Client: The target is an endonuclease domain-containing protein from Micromonospora, possibly just one domain of it. What sort of site does the minibinder face?

Target sequence: MLRARRFPAVCVLDSALNQRILAENDLPLVLAHLTGRRGAVAARGYLAEADGRAQSPLETRARLRCVDGGVPPDVLQLPVRDEDGYLLGVGDLGWRRARLIAEADGRAPHLTPEAVYADRFRQNRLVNAGWRILRFTWSDTQRPDYIPQTVKHALKRR

Starting binder: SYSLEVKIAFMEILMEVLEENFDEDTEENYKKAIASLARRIKKTKSPVKKRAAKAAKRLVAEAGSR

Structure prediction before any mutation:
């Protein structure tokens, strides 16, 4: 089914763009050379949805769930700064006007105690700067409704 | 950076991988897609596709770190 292929396809393409295996400036020329081949129409559609700012397949999947649910993020990899311009952190998915970010909380190996403390410190600074933070796991992306409904709830509370 | 020919080869092989059936959109199916891409590129004897294989190795490493 094309929908079942869409998520892995966009995940691969996001990663390829992020790692500069593919380049946005070259895509029209690459696609022109693929015209008429089996799968080229589908590939064009997937590339139109691709965004190389995604730094993990979990970020891509969370974004696509939000898009399908009518709450697309305004920006990917949103830098959040305090009043003095100091960088507090970078949110994976951002809704600027709502001061909301969503974090892709992957299955990476356990971090060192120092990394755990740094993560908590970063999160507290973001909250104190008036940002709300949602965190999603891979399991959360497996259902179409959970992530967008959670984002919609957060957007309504402001 | 990769040449245009490498990018075209990468996309051709990716399109072949995407013709495979996926039962569900799961983390396992994403990893299967990456493994299939890497496997198909490894079997290719073309020098252009060998450079695409290097690119696919980056994707495999990325998938394993998640």
């Amino acid at each position: 089914m094309l929908r079942a292929r869409r998520f892995p396809a966009v995940c691969v393409l996001d990663s390829a763009l992020n790692q500069r295996i593919l380049a946005e400036n070259d895509l029209p020329l690459v696609l022109a050379h693929l015209t008429g081949r089996r799968g080229a129409v589908a590939a064009r559609g997937y590339l139109a949805e691709a965004d190389g700012r995604a730094q993990s397949p979990l970020e891509t999947r969370a974004r696509l769930r939000c898009v399908d649910g009518g709450v697309p993020p305004d920006v990917l990899q949103l830098p959040v700064r305090d009043e003095d311009g100091y960088l507090l952190g970078v949110g994976d998915l951002g809704w600027r006007r709502a001061r909301l970010i969503a974090e892709a909380d992957g299955r990476a190996p356990h971090l060192t105690p120092e990394a755990v403390y740094a993560d908590r410190f970063r999160q507290n600074r973001l909250v104190n700067a008036g940002w709300r933070i949602l965190r999603f796991t891979w399991s959360d992306t497996q259902r179409p409704d959970y992530i967008p409904q959670t984002v919609k709830h957060a957007l309504k509370r402001r | 950076s990769y040449s245009l020919e490498v990018k075209i080869a990468f996309m051709e092989i990716l399109m072949e991988v995407l013709e495979e059936n996926f039962d569900e959109d799961t983390e396992e199916n994403y990893k299967k897609a990456i493994a299939s891409l890497a496997r198909r590129i490894k079997k290719t004897k073309s020098p252009v596709k060998k450079r695409a294989a290097k690119a696919a190795k980056r994707l495999v490493a990325e998938a394993g770190s998640r």

Consultant: The site is mostly helical, with a nonpolar stretch that includes target V12, L13, I21, L22, V30 and L34, and charged residues such as R5, D26, R37 and R61. The binder's first helix makes most of the contacts. Every gain, loss or lack of change described here is, like the structures, computed rather than measured.

Client: What happens with L4->Y? In the binder's first helix, L4 rests against target L29 and V30.

Consultant: The substitution is predicted to weaken binding, so the starting design remains the current lead. Tyrosine keeps L29 but loses V30, and the salt bridge from binder E27 to target R107 disappears. Its polar hydroxyl may be a poor match for this nonpolar patch.

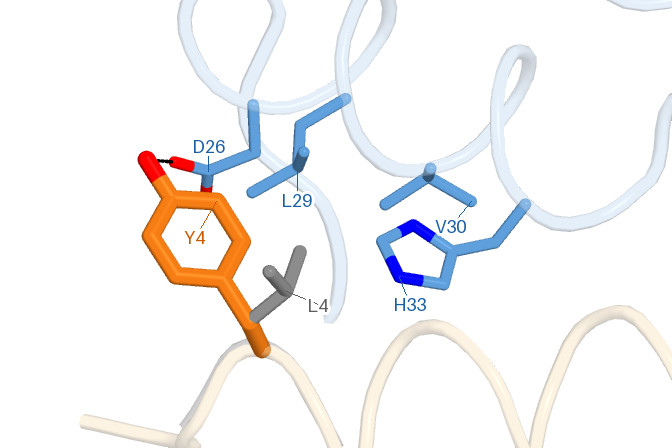
Binder L4->Y near target D26, L29, V30 and H33, with the old side chain gray, the new one orange and target residues blue. Throughout, dashed lines are the polar contacts of just the one model drawn; the discussion ignores those that don't recur across predictions.

Client: How about R58->N + R66->I? Binder R58, in the third helix, hydrogen-bonds to the backbone of target Q19, and R66, at the chain's end, touches target S56.

Consultant: This variant comes out ahead in the prediction and becomes the current lead. N58 only grazes Q19, while I66 settles against target P57 and W138. Those two rings plausibly suit a compact nonpolar side chain better than a flexible, charged one, though neither substitution can be credited alone.

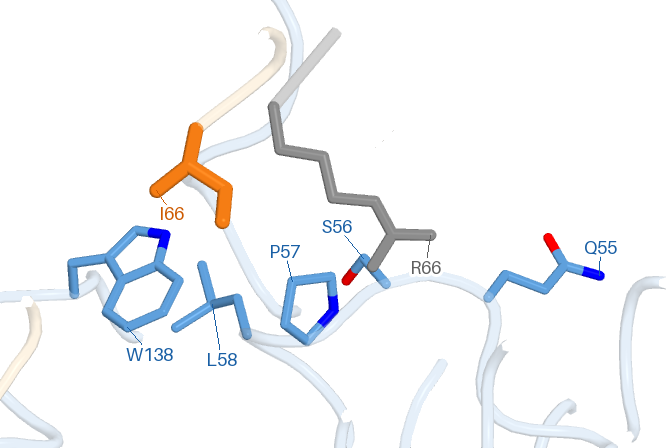
Binder R66->I beside target S56, P57 and W138.

Client: On that background, what does K7->R + I66->R do? Binder K7, in the first helix, touches target L22 and forms a salt bridge with D26, while I66 has those ring contacts.

Consultant: The pair is predicted to diminish binding and is dropped. R7 keeps lysine's partners and adds target A23 and I21, including a hydrogen bond to the I21 backbone. R66, however, leaves P57 and W138 and merely brushes target Q55. That loss may outweigh the additions, although binder M11 and L18 also give up some packing.

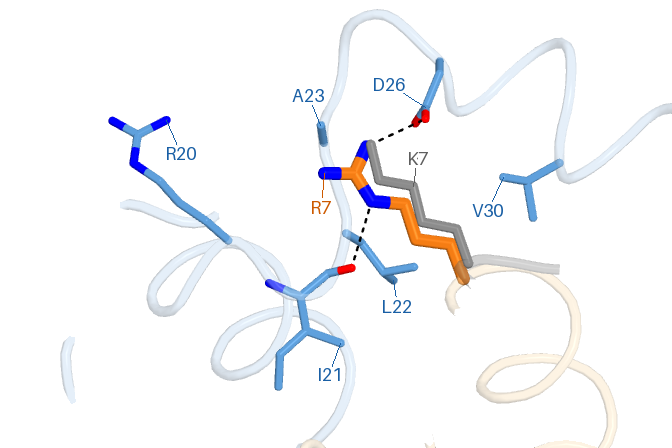
Binder K7->R among target I21, L22, A23 and D26.

Client: And D23->G? This binder loop residue makes only glancing contact with target A4.

Consultant: It comes out behind the current lead in the prediction. Glycine has no stable target contact, and binder E19 and N29 lose their packing against target R38 and P8, respectively. Glycine's backbone freedom may loosen the loop that positions the neighboring helices.

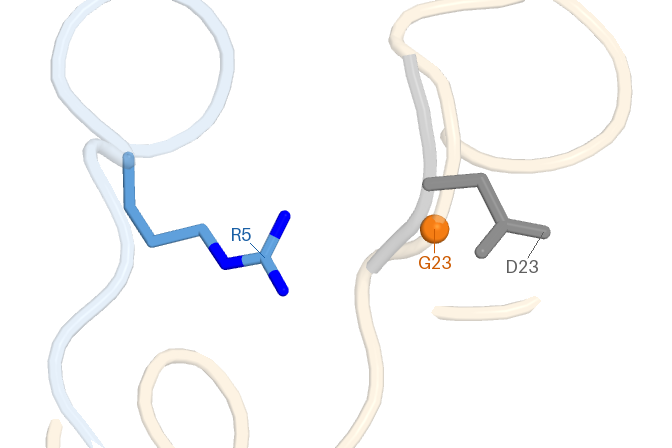
Binder D23->G near target R5, with the old binder laid onto the new pose.

Client: Near the start of the binder, Y2 lies against target R20 and I21. How does Y2->L fare?

Consultant: It is predicted to impair binding severely, so tyrosine stays. Leucine retains I21 but not R20. A broad aromatic ring probably covers this target loop better, though the contact changes look modest for so large an effect.

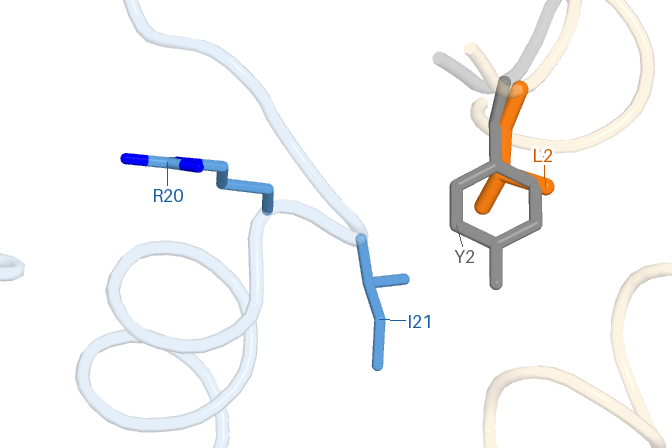
Binder Y2->L beside target R20 and I21.

Client: What about L14->I, where the binder's first helix meets target V12 and L13?

Consultant: This is predicted to strengthen binding greatly, and it joins N58 and I66 in the current lead. I14 itself touches only V12. Elsewhere, binder E19 gains a salt bridge to target R5, binder E12 reaches target L34, and binder D25 meets target P8, while some contacts lapse, including binder L4 with target V30. Isoleucine branches closer to the backbone and may seat the helix differently, but its own contacts don't explain the gain.

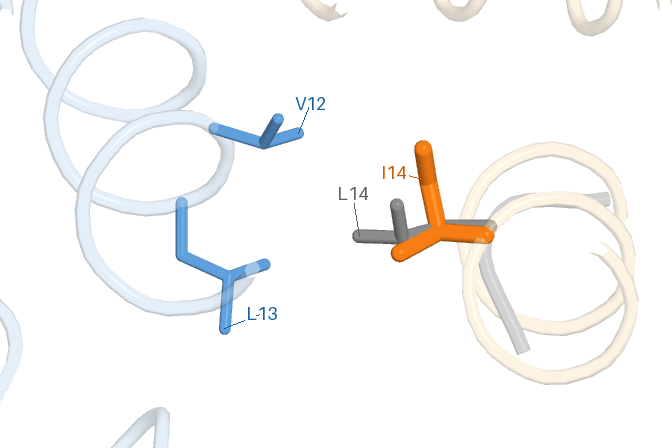
Binder L14->I against target V12 and L13.

Client: Consider E12->F + I66->K. Binder E12 touches target L34 and forms a salt bridge with R37, and binder I66 now leans on target W138.

Consultant: That variant falls far behind in the prediction and is set aside. F12 still touches L34 and R37 but cannot form the salt bridge, K66 finds no steady partner, and the binder shifts on the target. Losing either the charge pair or the nonpolar terminal contact could contribute.

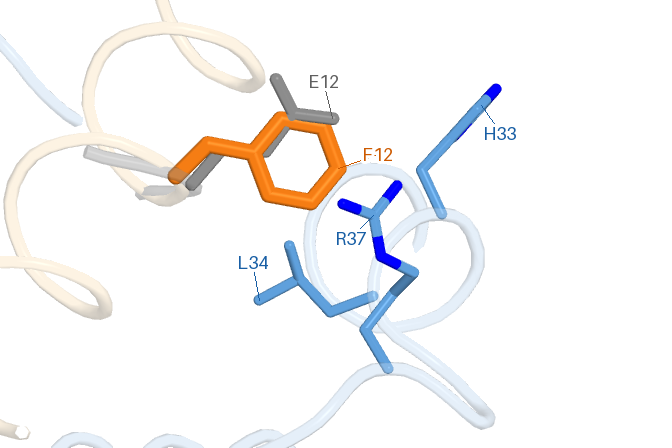
Binder E12->F near target H33, L34 and R37.

Client: In the binder's third helix, A55 touches target I21. What follows from A55->G?

Consultant: Binding is predicted to weaken sharply, so alanine is kept. Glycine only skims target Q19 and I21, and no other contacts change. The likely costs are the missing methyl group against I21 and glycine's poor support for a helix.

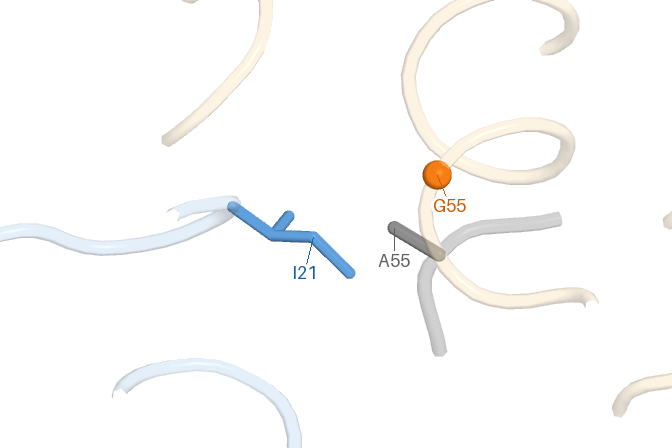
Binder A55->G beside target I21, with the old binder laid onto the new pose.

Client: And L4->F + A55->E? In the current lead, binder L4 touches only target L29, and A55 has its I21 contact.

Consultant: Predicted binding is essentially unchanged, and the current lead stands. F4 spreads across target L29, V30 and H33, while E55 still reaches I21, presumably through the carbon portion of its side chain. The salt bridge from binder E19 to target R5 is lost. Both substitutions may be tolerated, or their effects may cancel.

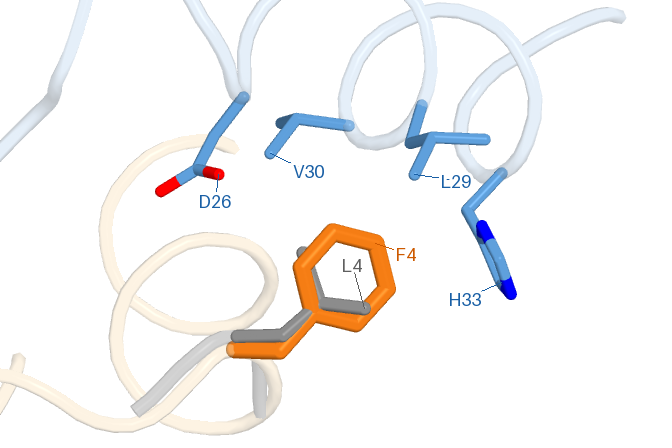
Binder L4->F near target L29, V30 and H33.

Client: What does F10->Q + L59->E give? Binder F10 contacts target A16, I21 and L22, while binder L59, from the third helix, contacts target V12, S15, A16 and I21.

Consultant: Together they are predicted to diminish binding drastically, and neither is kept. Neither new side chain holds a target contact, the binder moves, and its K7 no longer lies against target L22 and D26. Polar groups are costly to strip of water, so this largely nonpolar surface probably offers them too little in return.

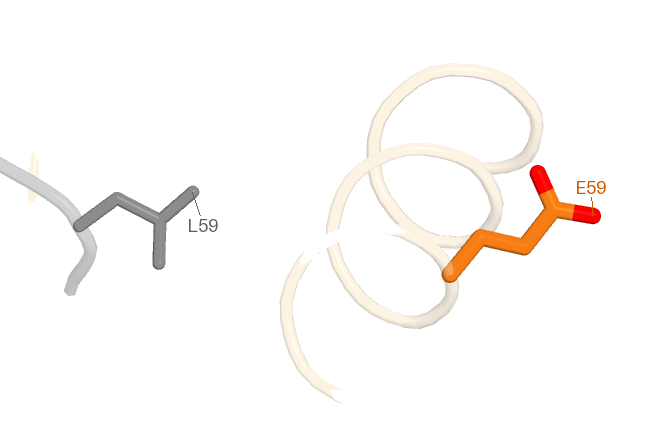
Binder L59->E, with the old binder laid onto the new pose and no target residue close enough to draw.

Client: How about K7->W + D25->W? Binder K7 touches target L22 and pairs with D26. Binder D25, in a loop, touches target P8 and pairs with R61.

Consultant: The prediction puts this far behind the current lead. W7 touches target L22, D26, L27, V30 and L47 and hydrogen-bonds to the A23 backbone, while W25 keeps P8. Yet both salt bridges vanish, and binder F10 and M11 lose part of their packing. The added bulk may crowd those neighbors, so a well-connected new residue need not mean a better interface.

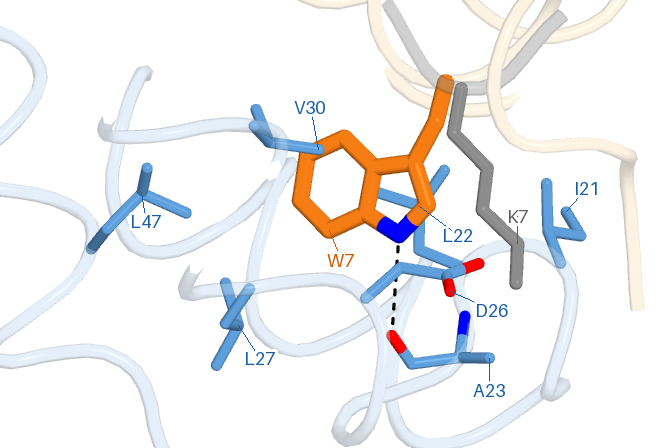
Binder K7->W among target L22, A23, D26, L27, V30 and L47.

Client: What of L4->V + I66->F, at the binder positions touching target L29 and W138, respectively?

Consultant: It comes out about level in the prediction, leaving the current lead in place. Each new residue keeps the same partner, though binder E62 loses its hydrogen bond to target S15. Both positions seem to accept nonpolar side chains of different sizes.

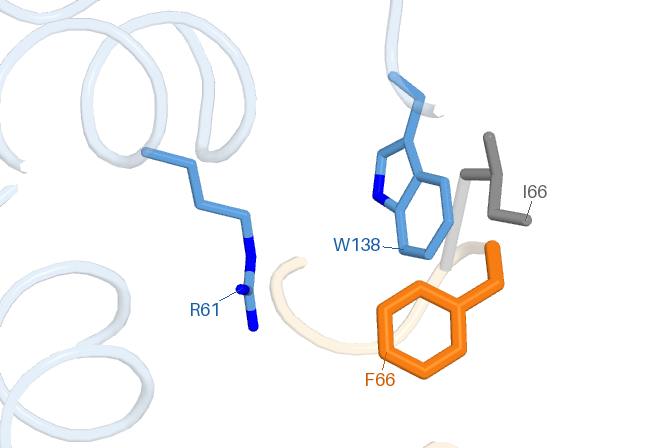
Binder I66->F near target R61 and W138.

Client: Take I8->Y + E12->W, both in the first helix. Binder I8 sits against target V30 and H33, and E12 has its L34 contact and R37 salt bridge.

Consultant: No appreciable change in binding is predicted, and the pair is not adopted. Y8 adds target L29, while W12 lies against R37 without a salt bridge. Binder M11 loses target L22, and binder M15 trades target L34 for Y46. Gains may offset losses here. The result also suggests that the missing salt bridge alone does not explain the fall with E12->F + I66->K.

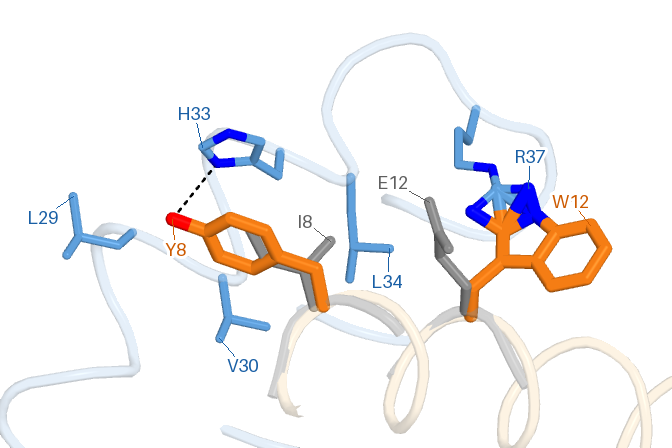
Binder I8->Y + E12->W along target L29, V30, H33, L34 and R37.

Client: And I8->A + M11->W? Binder I8 touches target V30 and H33, while M11, a helical turn away, nestles among target L13, L22, V30, L34 and L47.

Consultant: This combination is predicted to impair binding and is discarded. A8 keeps only H33. W11 retains most of methionine's partners, exchanging L22 for target A43. Alanine may leave a gap over V30, or the rigid tryptophan may fit the pocket less well.

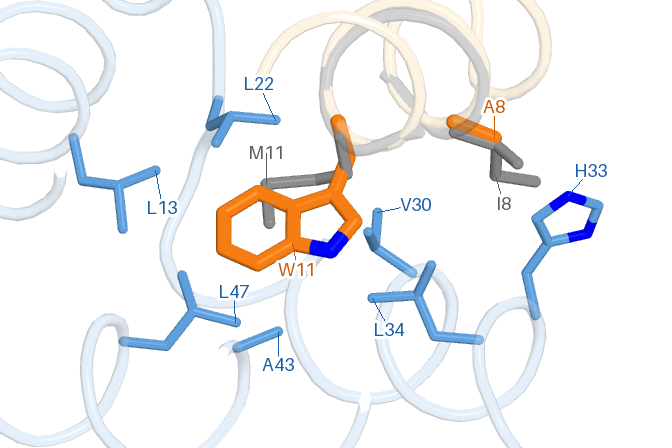
Binder I8->A + M11->W among target L13, L22, V30, H33, L34, A43 and L47.

Client: What about M11->L + A63->D? M11 fills that pocket, and binder A63, in the third helix, lightly brushes target C11, V12, P57 and R61.

Consultant: These are predicted to weaken binding greatly, so the current lead holds. L11 reaches only target L34 and L47, D63 makes no lasting contact, and the binder changes position. Branched leucine may lack methionine's reach, but a new charge near a mostly nonpolar surface could also be responsible.

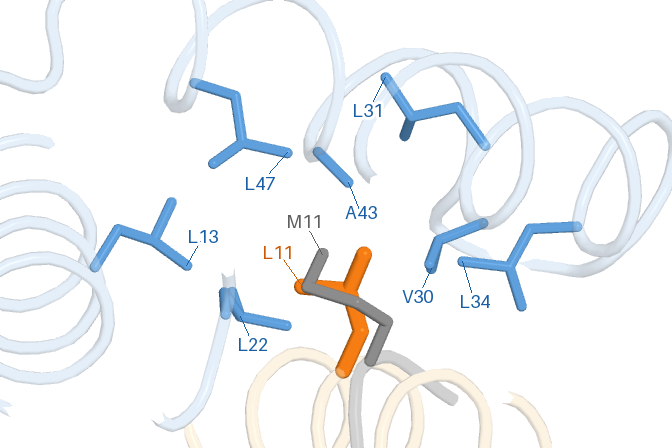
Binder M11->L among target L13, L22, V30, L34 and L47.

Client: How does M11->E + F22->Q do? M11 has the same pocket contacts, and binder F22, in the loop after the first helix, rests on target R5 and P8 and hydrogen-bonds to R5 through its own backbone.

Consultant: It comes out far behind in the prediction and is not kept. The binder cannot be placed reliably, so there are no new contacts to interpret. Burying a charge in the nonpolar pocket is a likely penalty, and removing the aromatic ring may add to it.

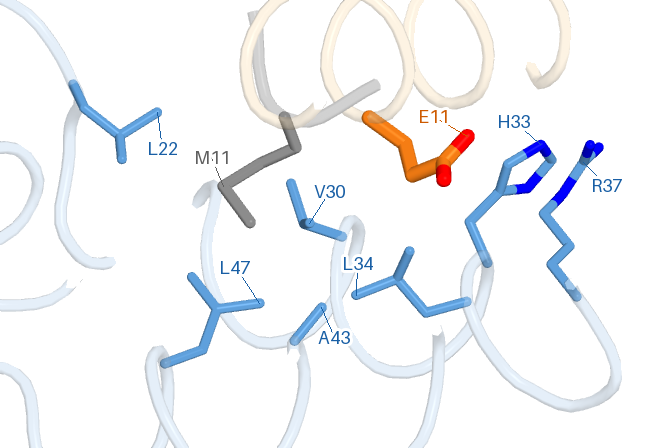
Binder M11->E near target L22, V30, L34 and L47.

Client: Which design is best overall?

Consultant: The one carrying L14->I + R58->N + R66->I. Together these are predicted to boost binding greatly over the start, and the modelled interface is a confident one.

Final binder: SYSLEVKIAFMEIIMEVLEENFDEDTEENYKKAIASLARRIKKTKSPVKKRAAKAAKNLVAEAGSI

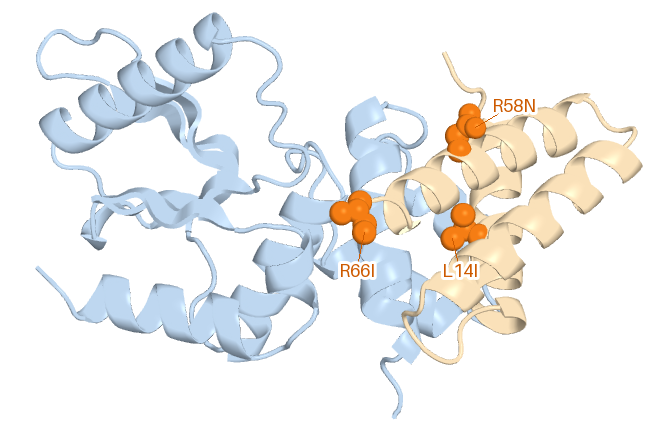
The whole final complex, with the target pale blue, the binder pale orange and side chains that differ from the start as orange spheres.

Client: So what does this target want from a binder?

Consultant: The predictions favor a nonpolar center: binder M11 in the pocket around target V30 and L34, binder F10 and L59 over target A16 and I21, and isoleucine rather than leucine at binder position 14, against target V12. Single substitutions support binder I14, Y2 over leucine, and D23 and A55 over glycine. The case for F10, M11 and L59 rests on paired changes.

Around that center, they favor a nonpolar residue at binder position 66 against target W138, and keeping the salt bridges from binder K7 and D25 to target D26 and R61. Binder positions 4, 8 and 12 appear more forgiving, apart from tyrosine at 4 and possibly alanine at 8 or phenylalanine at 12. The predictions discourage polar or charged groups in the center, a positively charged side chain at the binder's end, and bulk that adds contacts at the expense of neighboring ones.